User: What surface does this 77-residue minibinder cover on its target, a mycobacterial ESAT-6-like protein?

Target: MATESGNARPAPQLSVDVAGVITSAKGIDVVNTEIKEAFAQLKREADAVIKGSWTGTAADKVHDGWREWQDGAGKITRALDQVNGLVAQAAQQFQQSDEAN

Starting binder: SSLSEREKRRLLYRILFKGEFLVVYKLQGVLSPEKVEEIREEFEESIKKMGGGDDEDMEEAEKEALEEVKARIAANQ

A model of the two together, with the target as the first chain:
């Protein structure tokens, strides 16, 4: 019963972790939506500052940094989409296991 | 508008630090601290490329953005 893999009482902690992950799935979706909305608003604000009157060599650095910032933001939202998908799959499997029990 | 290049750059610093702080705060409940720190550093590198060495304006914009985000977080709790 208390085996080398499951010794030291791991099963109750594992169940709590799964329940926490399912609750976090709702939080992750909300966070990702809020992050996407924040990025859209920030982009409108940054575009308003940059547009029309900012050209030349100094402006190239600004555009490069802003583009890298936007690329970083895109990586975050894609990563959260992937995490959210994995958590949703785990929650569905948990429901199927509960039904089998 | 009629804002100088320095004023525009300072506004951009503030906008992007605000974005960084808000996003980093929200990610702390989702990703490991190590991943959050890596993301924070990437954002800061992107912002620093915009400035080219104007550290005083960047530092001040960072402080202002942090205060804005703290206030927004407190209002949500």
């Amino acid at each position: 019963m208390a085996t080398e893999s499951g010794n030291a009482r791991p099963a109750p902690q594992l169940s709590v972790d799964v329940a926490g992950v399912i609750t976090s799935a709702k939080g992750i979706d909300v966070v990702n939506t809020e992050i996407k909305e924040a990025f859209a608003q920030l982009k409108r604000e940054a575009d308003a500052v940059i547009k029309g009157s900012w050209t030349g060599t100094a402006a190239d650095k600004v555009h490069d940094g802003w583009r890298e910032w936007q690329d970083g933001a895109g990586k975050i939202t894609r990563a959260l989409d992937q995490v959210n998908g994995l958590v949703a799959q785990a929650a569905q499997q948990f429901q199927q296991s509960d039904e089998a029990n | 508008s009629s804002l100088s290049e320095r004023e525009k750059r300072r506004l951009l610093y503030r906008i992007l630090f605000k974005g960084e702080f808000l996003v980093v705060y929200k990610l702390q409940g989702v990703l490991s601290p190590e991943k959050v720190e890596e993301i924070r550093e990437e954002f800061e590198e992107s912002i620093k490329k915009m400035g080219g060495g104007d550290d005083e304006d960047m530092e001040e914009a960072e402080k202002e953005a942090l205060e804005e985000v703290k206030a927004r977080i407190a209002a949500n709790q």

Expert: Two binder helices cover a largely hydrophobic, helical surface that includes target Ile35, Leu42, Val49, Val62, Trp69 and Ile76, plus Trp54 in a loop. Target Glu34, Glu45 and Glu68 add negative charge. All structures and outcomes here are computed, and none is measured.

User: Binder Lys8 rests against target Val49 and Trp54. Which way is Lys8 to Tyr predicted to shift affinity?

Expert: Downward; affinity likely drops. Tyrosine touches the same residues, but binder Glu5 loses its hydrogen bond to target Trp54 while reaching target Ala58. The rigid ring may disturb the fit at the loop. The starting binder remains the working design.

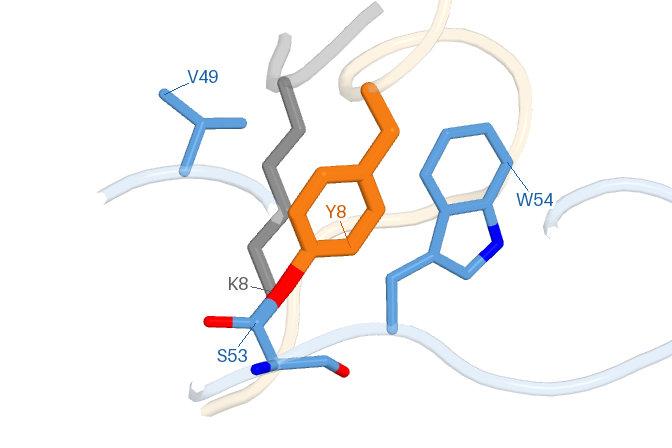
Binder Lys8 to Tyr, with the old side chain gray, the new one orange, and target Val49, Ser53 and Trp54 blue. Dashes in these pictures mark polar contacts in a single prediction; only those that persist from model to model count as bonds in the text.

User: Binder Glu5 touches and hydrogen-bonds to target Trp54. Does Glu5 to Asp raise, lower or preserve predicted binding?

Expert: It raises predicted binding, and this variant becomes the working design. Aspartate keeps both interactions and adds target Ala58, while binder Leu12 reaches target Val62. The shorter side chain may let the helix settle closer.

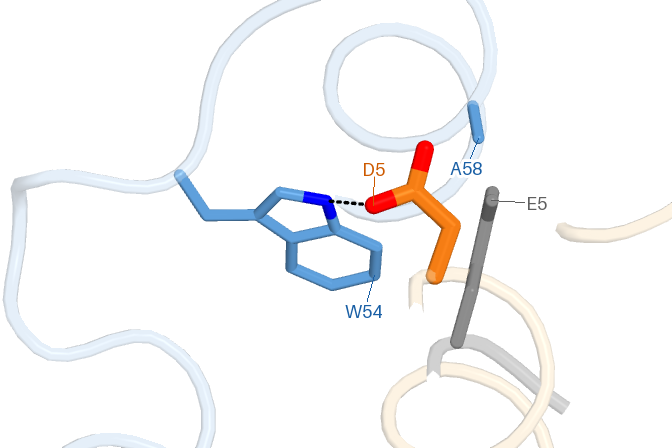
Binder Glu5 to Asp beside target Trp54 and Ala58.

User: Binder Lys35, in the second helix, has no stable target contact. Would Lys35 to Ile help or hurt?

Expert: Neither, really, in the predictions. Isoleucine only grazes target Ser15, probably too lightly to matter, and binder Leu12 loses target Trp54. Lysine stays.

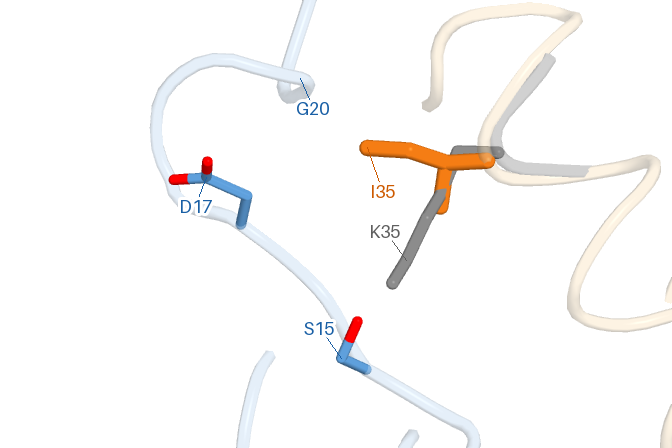
Binder Lys35 to Ile near target Ser15, Asp17 and Gly20, with the old binder overlaid on the new pose.

User: Binder Met50 lies against target Val62 and Gly65. Does Met50 to Val enhance modelled affinity?

Expert: No, modelled affinity is greatly diminished, so methionine stays. Valine meets the same residues, but binder Arg9 loses target Val62, and binder Leu12 loses target Val49 and Trp54. A short, branched side chain may change how both helices sit.

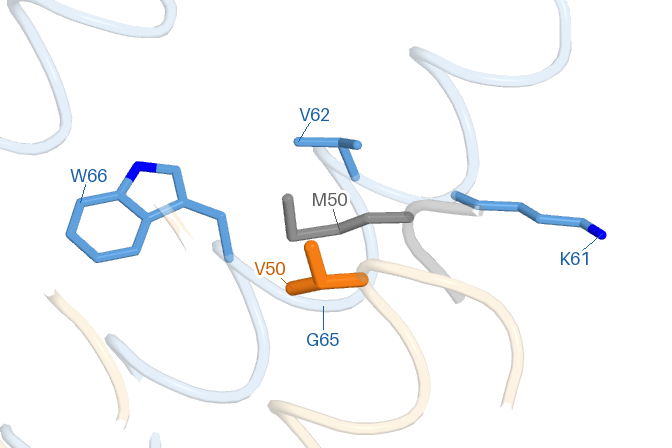
Binder Met50 to Val beside target Lys61, Val62, Gly65 and Trp66.

User: Binder Lys49 forms a salt bridge with target Glu68. Is the Lys49 to Tyr variant expected to bind worse?

Expert: Yes, it is predicted to be far worse and is dropped. Tyrosine meets target Asp64 and Gly65 instead. Contacts shift elsewhere too, and the losses include binder Leu16's backbone hydrogen bond to target Trp69. Accommodating the ring may displace the binder.

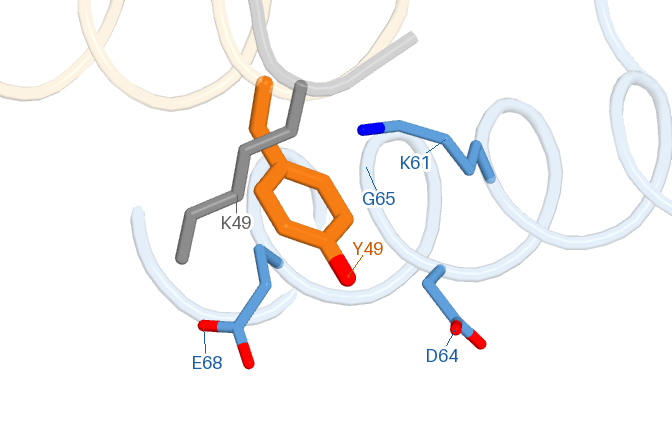
Binder Lys49 to Tyr beside target Lys61, Asp64, Gly65 and Glu68.

User: Binder Leu11 touches target Val49. Which way does Leu11 to Trp move predicted affinity?

Expert: Neither way; affinity is likely unchanged, and leucine stays. Tryptophan still touches only target Val49, so its extra bulk apparently goes unused.

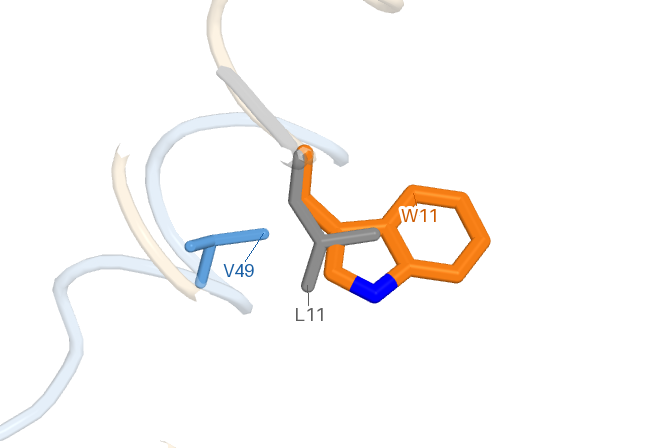
Binder Leu11 to Trp beside target Val49.

User: In the working design, binder Arg9 leans on target Val62. Does Arg9 to Ala raise, lower or preserve computed binding?

Expert: It sharply lowers computed binding, so arginine stays. Alanine merely brushes target Trp54, and target Trp69 loses its hydrogen bond with binder Leu16 and its contact with binder Ile47. Arginine's long side chain may help position the wider interface.

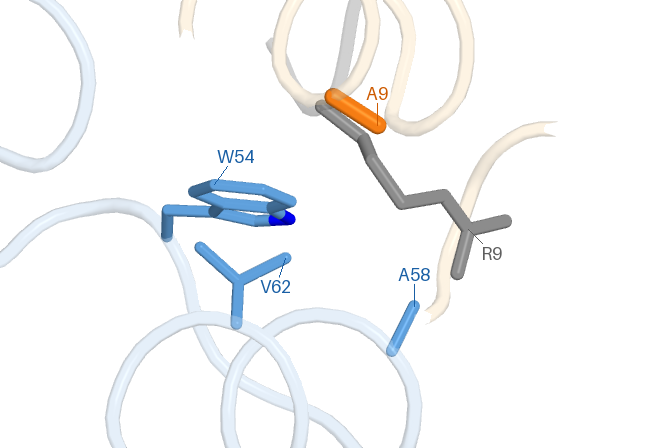
Binder Arg9 to Ala beside target Trp54, Ala58 and Val62.

User: Binder Ile15 contacts target Leu42 and Glu45. Would Ile15 to Leu help or hurt?

Expert: Neither is predicted, and isoleucine stays. Leucine keeps target Glu45 and trades Leu42 for Ala46. Although some contacts slip elsewhere, these similarly sized hydrophobic residues seem to serve equally well.

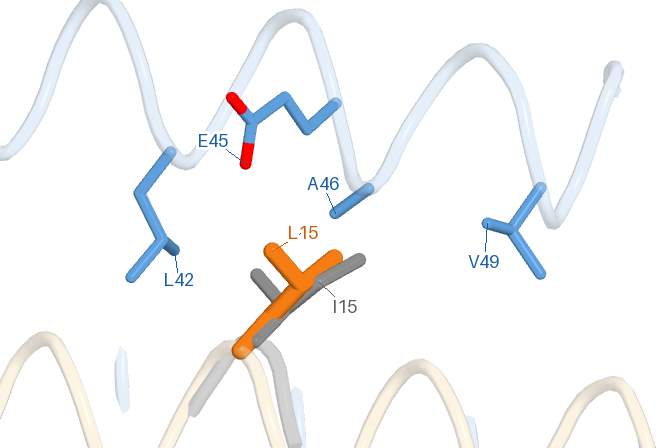
Binder Ile15 to Leu beside target Leu42, Glu45, Ala46 and Val49.

User: Binder Leu16 sits against target Trp66 and Trp69, with a backbone hydrogen bond to the latter. Does Leu16 to Gly enhance predicted affinity?

Expert: Yes, predicted affinity is enhanced, and Gly16 joins Asp5 in the working design. The hydrogen bond survives. Binder Leu12 gives up target Trp54 for Trp66, and binder Ile15 gains target Ala46 and Trp66. Glycine usually destabilizes helices, but removing this side chain may let its neighbours approach the bulky tryptophan.

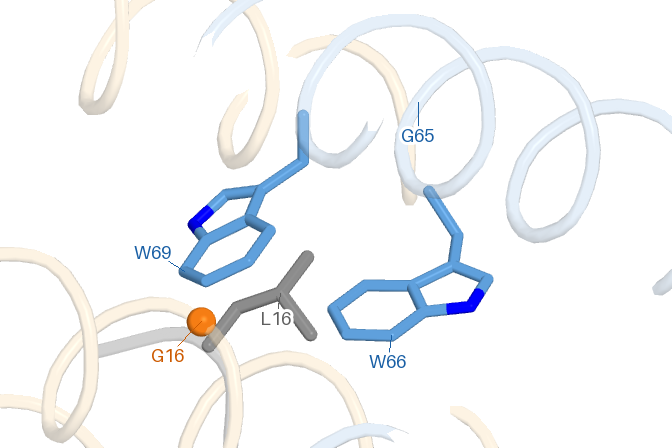
Binder Leu16 to Gly beside target Gly65, Trp66 and Trp69.

User: Binder Lys35 still lacks a lasting partner. Is Lys35 to Ile predicted to bind worse on this background?

Expert: No, predicted binding is equivalent. Isoleucine finds no lasting partner either, suggesting that this position lies outside the interface. Lysine stays.

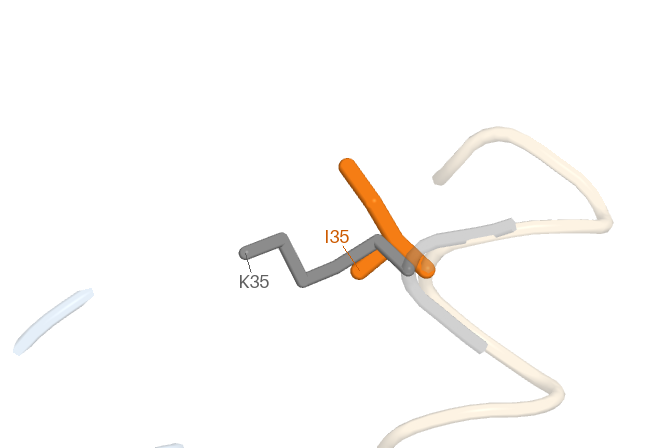
Binder Lys35 to Ile, with no target residue close enough to draw.

User: Binder Lys49 still pairs with target Glu68. Which way does Lys49 to Asp shift modelled affinity?

Expert: Neither way; it likely holds steady, and lysine stays. Aspartate touches target Glu68, replacing the salt bridge with neighbouring negative charges. The bridge thus seems dispensable here. Tyrosine's penalty may have come from its bulk, although that variant has a different background.

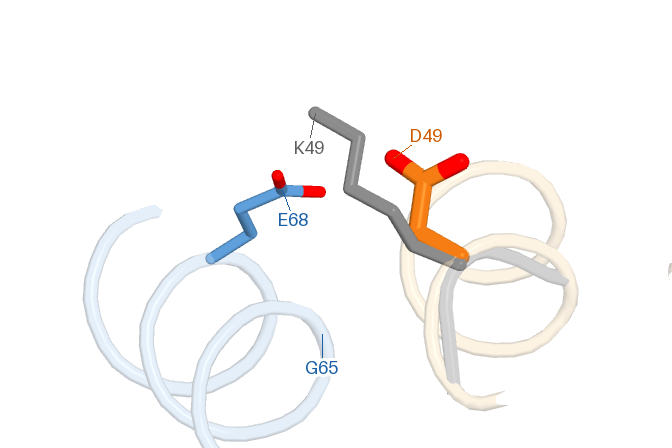
Binder Lys49 to Asp beside target Gly65 and Glu68.

User: Binder Glu20 only skims target Trp69. Does Glu20 to Leu raise, lower or preserve expected binding?

Expert: It preserves expected binding. Leucine's contact is just as faint, so the added hydrophobic surface probably stays exposed. Glutamate remains.

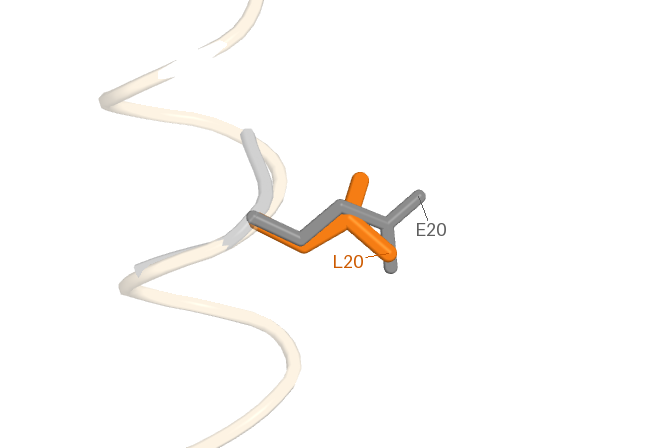
Binder Glu20 to Leu, with no target residue near enough to show.

User: Binder Ser46 touches target Glu68 and Trp69. Would Ser46 to Asp help or hurt?

Expert: Neither, according to the predictions, so serine stays. Aspartate keeps both contacts despite sharing the charge of target Glu68. Surrounding water might soften the repulsion, but the contacts don't settle that.

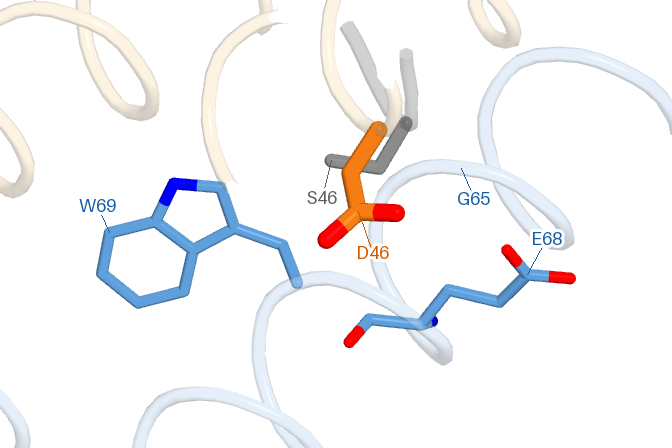
Binder Ser46 to Asp beside target Gly65, Glu68 and Trp69.

User: Binder Ile47 now just brushes target Trp69. Does Ile47 to Leu enhance computed affinity?

Expert: No, computed affinity is comparable. Leucine rests more fully against that ring, but the gain is apparently too small to register. Isoleucine stays.

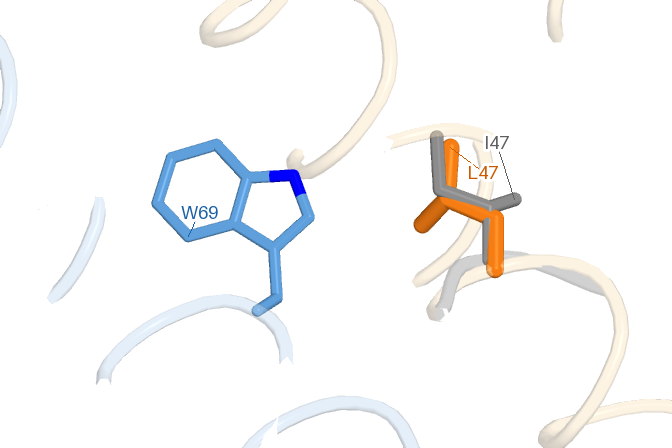
Binder Ile47 to Leu beside target Trp69.

User: Given binder Glu20's faint contact with target Trp69, is Glu20 to Arg expected to bind worse?

Expert: No, it is predicted to be equivalent, and glutamate stays. Arginine also hardly reaches the ring. With negative, hydrophobic and positive residues faring alike, this position probably contributes little.

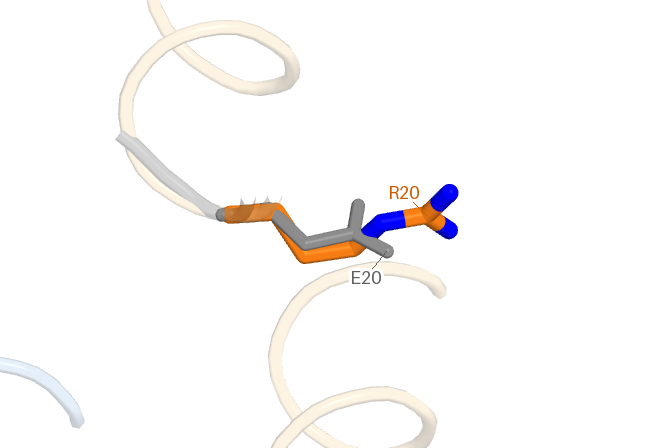
Binder Glu20 to Arg, with no target residue within drawing range.

User: Binder Lys18 touches target Leu42 and forms a salt bridge with target Glu45. Which way does Lys18 to Phe move predicted affinity?

Expert: Neither way; it is likely unchanged, and lysine stays. Phenylalanine loses the bridge but keeps target Leu42, suggesting that nonpolar contact suffices here.

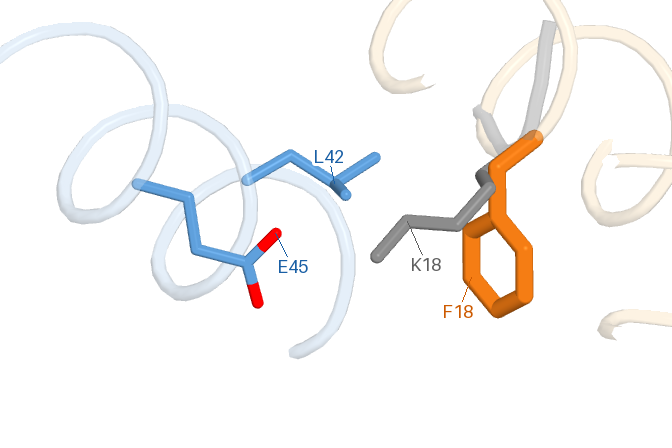
Binder Lys18 to Phe beside target Leu42 and Glu45.

User: Binder Arg9 still contacts target Val62. Does Arg9 to Ile raise, lower or preserve modelled binding?

Expert: It greatly lowers modelled binding, so arginine stays. Isoleucine touches target Trp54 and Val62, while binder Leu12 shifts from target Trp66 to Trp54. Other contacts also appear, so lost contact alone doesn't explain the drop. Since alanine fares badly too, arginine's reach or charge may matter.

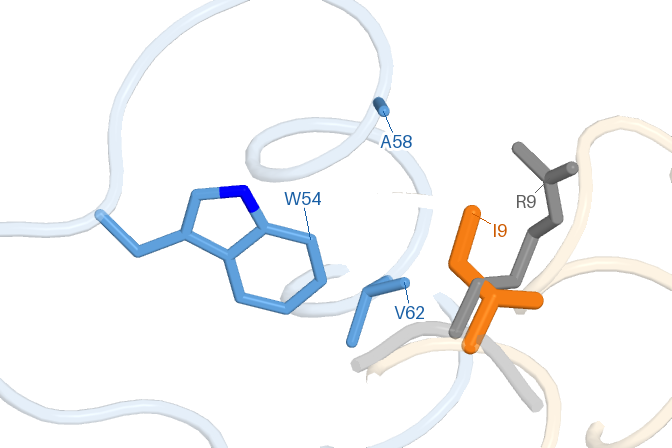
Binder Arg9 to Ile beside target Trp54, Ala58 and Val62.

User: Which design comes out best overall?

Expert: The one carrying the substitutions Glu5 to Asp and Leu16 to Gly. It is predicted to bind far better than the start, with a confidently modelled interface.

Final binder: SSLSDREKRRLLYRIGFKGEFLVVYKLQGVLSPEKVEEIREEFEESIKKMGGGDDEDMEEAEKEALEEVKARIAANQ

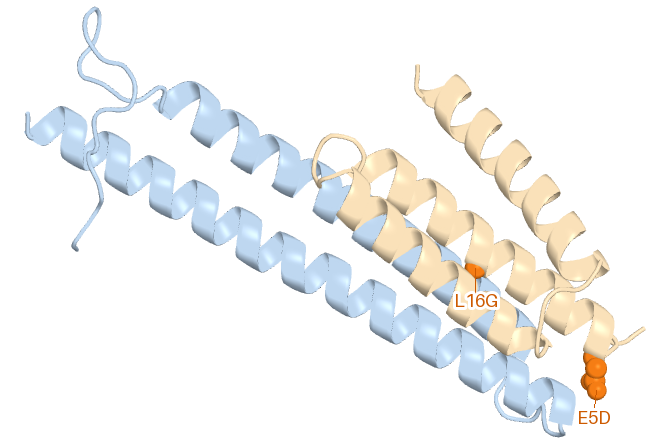
The whole final complex, with the target pale blue, the binder pale orange, and the substitutions Glu5 to Asp and Leu16 to Gly as orange spheres.

User: What does this target want from a binder?

Expert: The predictions favor a close fit around its tryptophans. On the binder's first helix, that means a short hydrogen-bonding Asp5 at target Trp54 and a tiny Gly16 at target Trp69, with hydrophobic binder Leu12 and Ile15 reaching target Trp66. They also favor long, flexible binder Arg9 and Met50 against target Val62. Binder Val23, Leu27, Ile39 and Phe43 cover the nonpolar surface around target Ile35 and Ile76, though no variant tests them.

The predictions argue against tyrosine at binder positions 8 and 49, alanine or isoleucine at 9, and valine at 50. The salt bridges from binder Lys18 and Lys49 each appear replaceable, and extra hydrophobic surface at binder positions 11, 20 or 35 brings no predicted gain.